The target is a bacterial zinc finger DksA/TraR C4-type domain-containing protein.

Target sequence: MQYPKNLLQPIWEYLKKLETDLLTRKKQIAKEDPFADTARLNDNADDGTEAAEQFGHDQAEAMKGETEGVLSRVRGAMKRIDEGVYGKCMACGSMIDTDRLGIDPTAELCLSCAKKNNK

Starting minibinder sequence: MSLRERIKRLLRRRLERRLATAPPRPQFVILEITVRGEDGRPYEPPMALAGARSRGDLREQIESGIETLARFLEENFGDQPIQLERALQ

All structures and binding outcomes described here are computed, not measured.

The first variant combines A50Q and L88A, a pair predicted to be highly detrimental to binding. In the starting binder, A50 on strand 2 makes a backbone hydrogen bond with target L7 and rests against target I11, while L88 on helix 3 contacts target D97. The variant cannot be placed reliably on the target. Glutamine may crowd the backbone pairing, but L88A could also contribute.

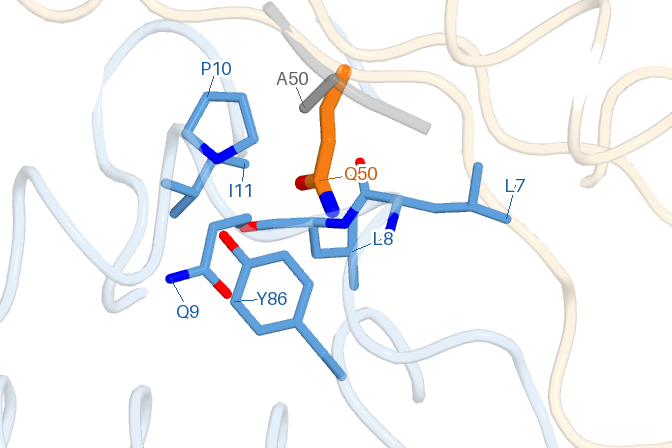
A50Q overlaid on the earlier design's pose near target L7 and I11, with the old side chain gray, the new one orange and target residues blue. Here and below, any dashes link polar atoms that lie close in one sampled model; only those that persist from model to model count as bonds in the text.

The F28N and F72L variant is thought to leave the binder far less able to bind. F28 on strand 1 ordinarily lies among target I11, Y14, G102 and P105, and F72 on helix 2 covers target M1, Q2 and P4. No dependable complex emerges, plausibly because two largely nonpolar patches lose their aromatic partners at once.

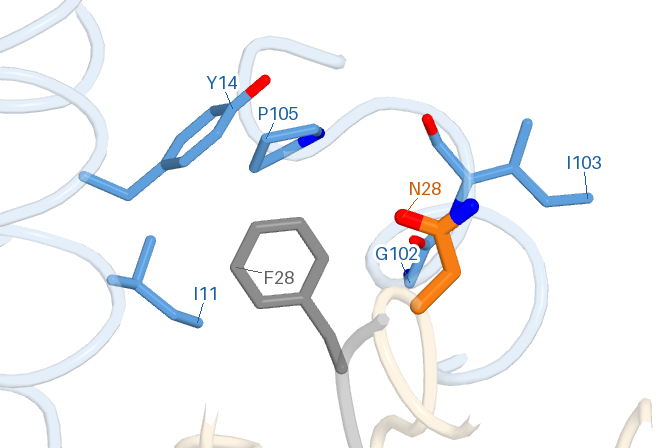
F28N overlaid on the earlier pose, among target I11, Y14, G102 and P105.

Versus the starting design, the variant with A48Q and G51V is probably a much stronger binder, and both mutations are carried forward. These strand 2 positions only graze the target: residue 48 now reaches toward target Y86, G87, T98 and L101, while residue 51 stays near target P10. Elsewhere, binder P23 gains contact with target D99, binder F28 meets target P10, and the backbone of binder P45 hydrogen-bonds to target Y3, though a few other contacts lapse. The binder may be settling into a better fit, but neither mutation can be credited alone.

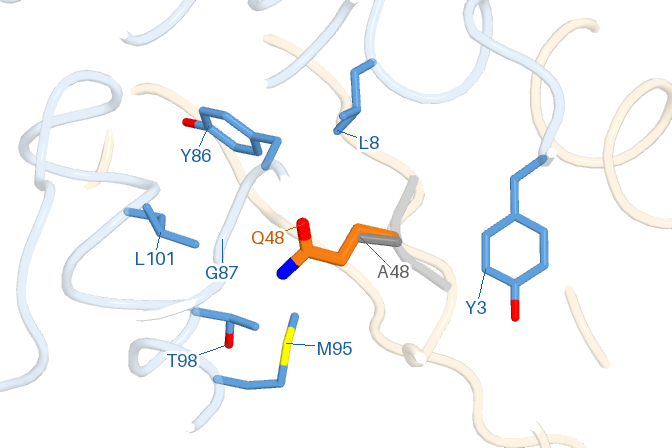
A48Q with target Y86, G87, M95, T98 and L101.

Together, F28L and Q48A are expected to weaken the complex greatly. Leucine replaces the ring lying against target P10, I11, Y14 and P105, and alanine undoes half of the previous change. The binding arrangement becomes uncertain. Hydrophobicity alone may be insufficient at position 28, although the reversion could also be responsible.

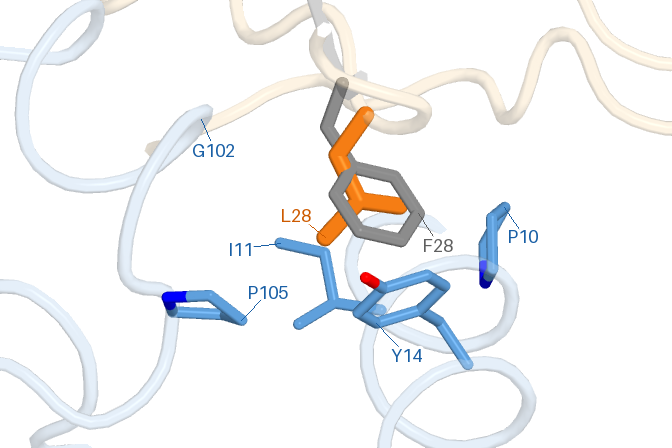
F28L among target P10, I11, Y14 and P105.

The binder with A50P is predicted to fall far short of the best design so far. Proline touches target L7, L8, P10 and I11, but the backbone hydrogen bond to target L7 disappears. Proline has no amide hydrogen to donate and fits strands poorly, which likely outweighs its added contact.

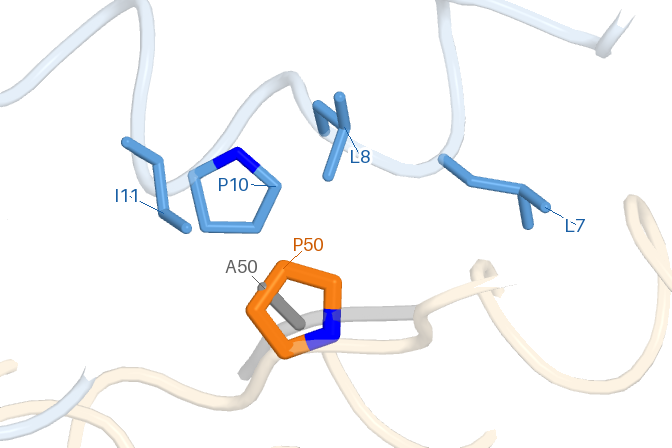
A50P beside target L7, L8, P10 and I11.

For binding to the target, A50V with L69Y is modelled as detrimental. V50 keeps the backbone bond to target L7 and adds contact with target P10, while residue 69 on helix 2 still meets target L7. The contacts do not explain the decline, though either larger side chain might fit less comfortably.

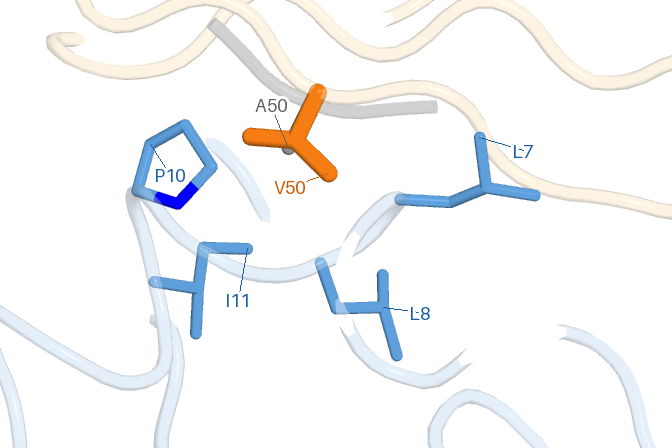
A50V beside target L7, L8, P10 and I11.

The F28D and F72W variant is thought to be much less able to bind. It finds no convincing position on the target. Aspartate would bring a charge into the nonpolar patch around target I11, and tryptophan may be too bulky where binder F72 meets target M1, Y3 and P4.

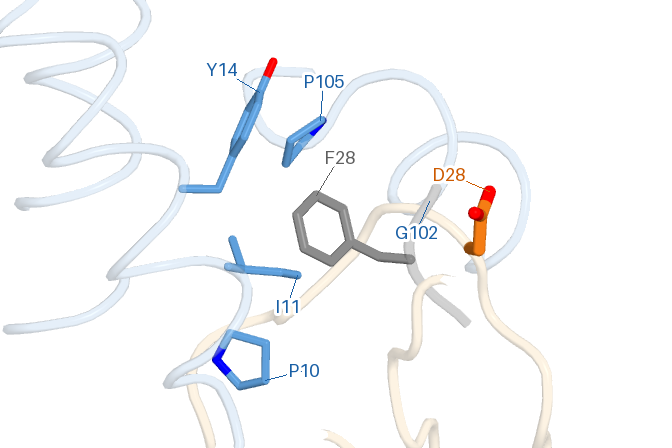
F28D overlaid on the earlier pose, among target P10, I11, Y14 and P105.

Versus the best design so far, the L49F and A50T variant is probably the weaker binder by a wide margin. Both original strand 2 residues engage target L7, L49 through its side chain and A50 through its backbone. Enlarging them together may obstruct this close approach, though there is no trustworthy complex to inspect.

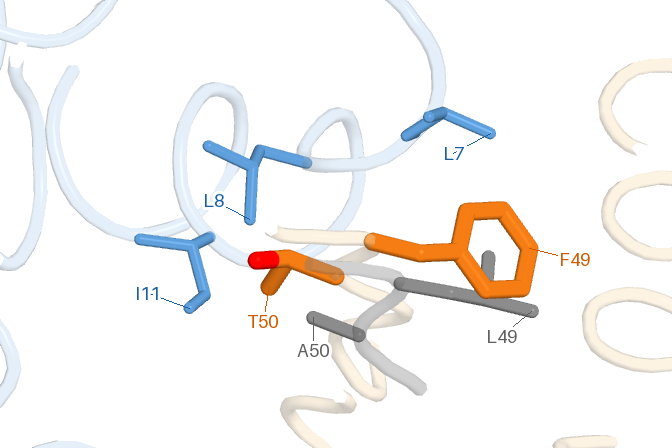
L49F and A50T overlaid on the earlier pose, near target L7, L8 and I11.

R18A with L49V is expected to weaken the complex severely. R18 on helix 1 forms a salt bridge with target D99 and a hydrogen bond with target T98, neither of which an alanine side chain can supply. Valine shortens the side chain facing target L7. Either loss could explain why the variant has no well-defined placement.

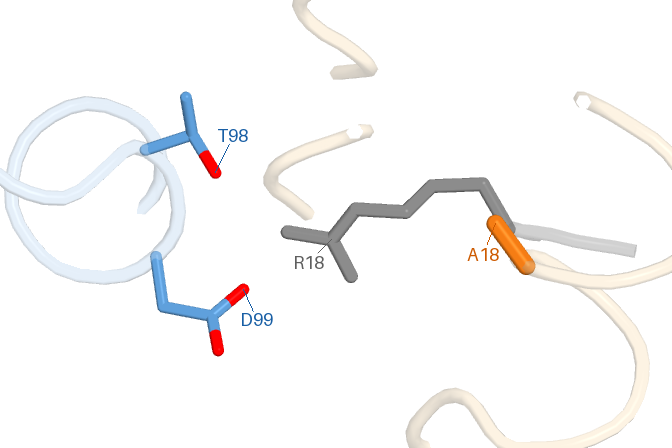
R18A overlaid on the earlier pose, beside target T98 and D99.

The binder with P46L and Q48P is predicted to underperform the best design so far. Loop residue 46 leaves target M95 for target Y3, and residue 48 also settles against Y3. Meanwhile, binder P45 loses its contact and hydrogen bond with that tyrosine. Moving a proline from the loop into the strand may distort this stretch of backbone.

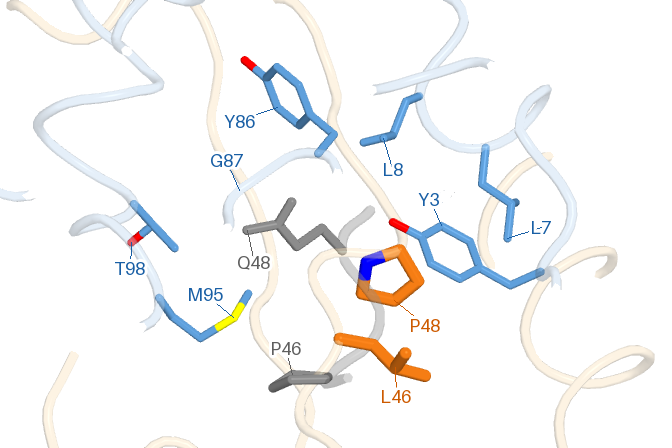
P46L and Q48P with target Y3, L7, Y86 and M95.

For binding to the target, R25F is computed to be beneficial, and it joins the best design so far. This loop position touches target I103 both before and after the mutation. The partner is unchanged, so the likely gain is chemical: a nonpolar ring suits isoleucine better than a flexible, charged arginine does.

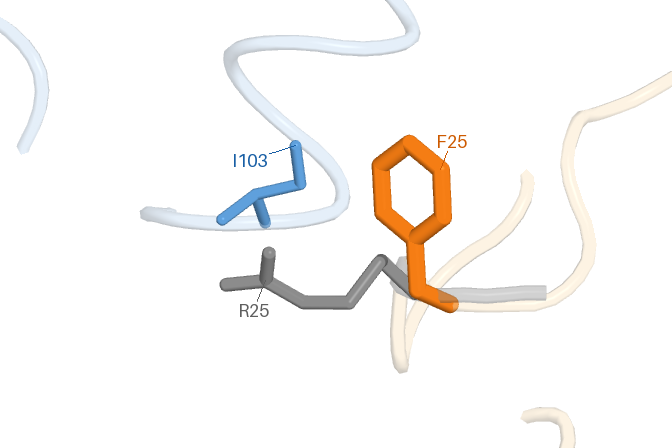
R25F beside target I103.

The P26A and E32Q variant is thought to leave the binder better able to bind, and both mutations are kept. Loop residue 26 still contacts target G102 and I103, and residue 32 on strand 1 still contacts target T98. Binder P23 gains contact with target I103, as does binder N76 with target M1. Alanine may relax the loop, or glutamine may help by removing a negative charge near an acidic stretch of the target.

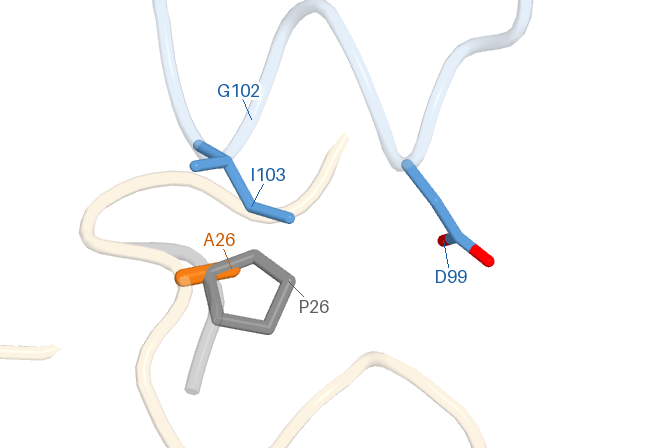
P26A near target D99, G102 and I103.

Versus the best design so far, the L69R variant is probably a far weaker binder. Leucine sits against target L7, whereas arginine only brushes it. Binder L49 also loses target L7, binder A50 loses target L8, and binder Q32 loses target T98. A charge in this hydrophobic cluster seems to loosen the interface beyond the mutated site.

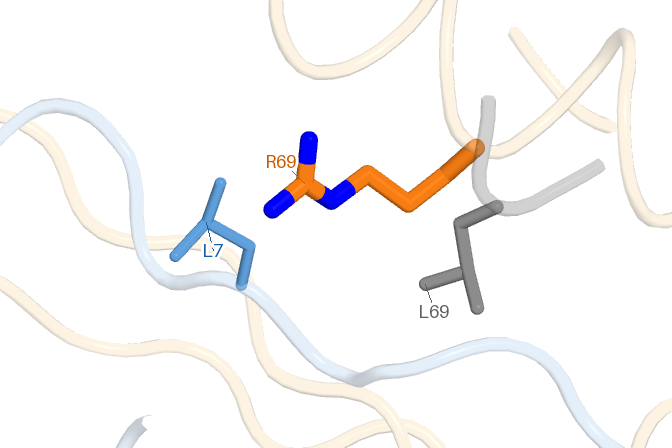
L69R beside target L7.

P23I with L49F is expected to weaken the complex. Both positions keep their partners: target D99 and I103 for loop residue 23, and target L7 for residue 49. However, binder Q32 parts from target T98 and binder A50 from target L8, suggesting that the added bulk shifts the binder.

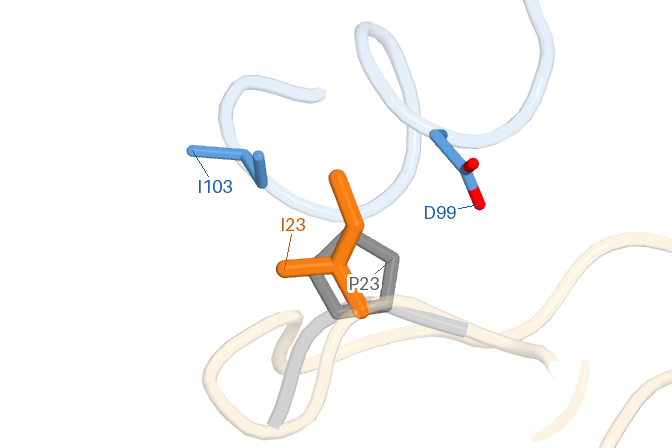
P23I beside target D99 and I103.

The binder with Q32F and A50G is predicted to trail the best design so far by a large margin. F32 extends beyond target T98 to reach M95 and L101. G50 keeps its backbone bond but, lacking alanine's methyl group, loses target L8 and I11. That loss and glycine's flexibility may outweigh the new contacts, or the phenylalanine may itself be disruptive.

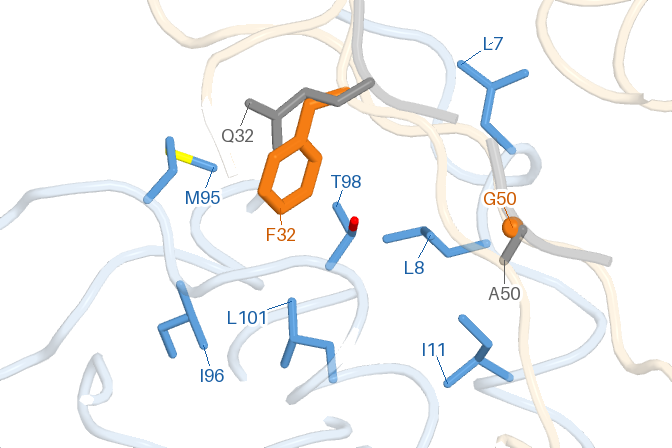
Q32F and A50G with target L7, L8, I11, M95, T98 and L101.

For binding to the target, Q27R is modelled as roughly neutral, and it is not carried forward. This loop residue loses its hydrogen bond to target Y14, but still lies against the ring and keeps its backbone bond with target G102. The bond to Y14 therefore looks dispensable, although other contacts shift too, including the loss of binder F25 against target I103.

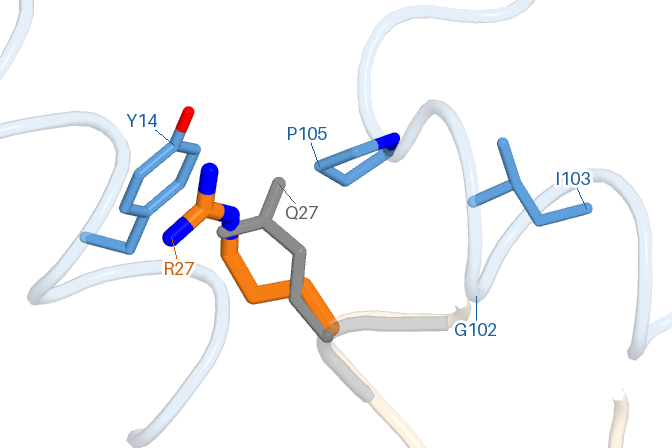
Q27R with target Y14, G102, I103 and P105.

The best design overall carries R25F, P26A, E32Q, A48Q and G51V. It is predicted to bind far better than the start, with a confidently modelled interface.

Final sequence: MSLRERIKRLLRRRLERRLATAPPFAQFVILQITVRGEDGRPYEPPMQLAVARSRGDLREQIESGIETLARFLEENFGDQPIQLERALQ

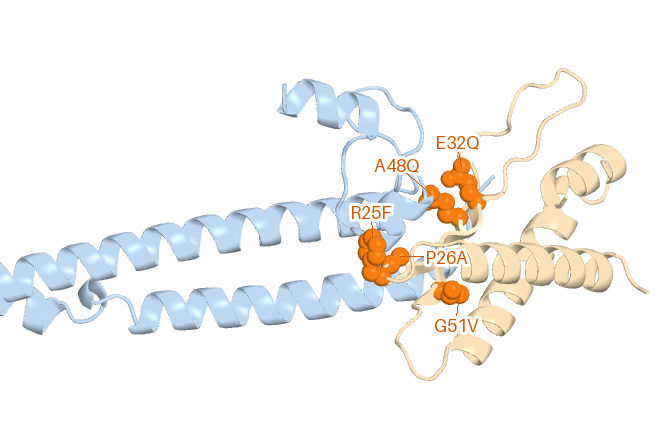
The whole final complex, with the target pale blue, the binder pale orange and side chains that differ from the start as orange spheres.

The predictions favor a binder that combines closely fitted nonpolar side chains with backbone hydrogen bonds to target L7 and G102. Around target L7, L8 and I11, that means alanine at binder position 50 and leucines at 49 and 69. Phenylalanine appears suited to binder position 28, against target P10, I11, Y14 and P105, and to position 72, against the target's N-terminus, though neither was varied alone. Along target T98 to I103, the favored binder has R18 for the salt bridge to target D99 and a nonpolar ring at 25. Binder Q48 with V51, and A26 with Q32, are supported as pairs, while position 27 accepts glutamine or arginine.

The clearest things to avoid in the binder are proline at 50 and arginine at 69. Paired mutations also caution against changing side-chain size at 49 or 50, removing the ring at 28, or placing proline at 48.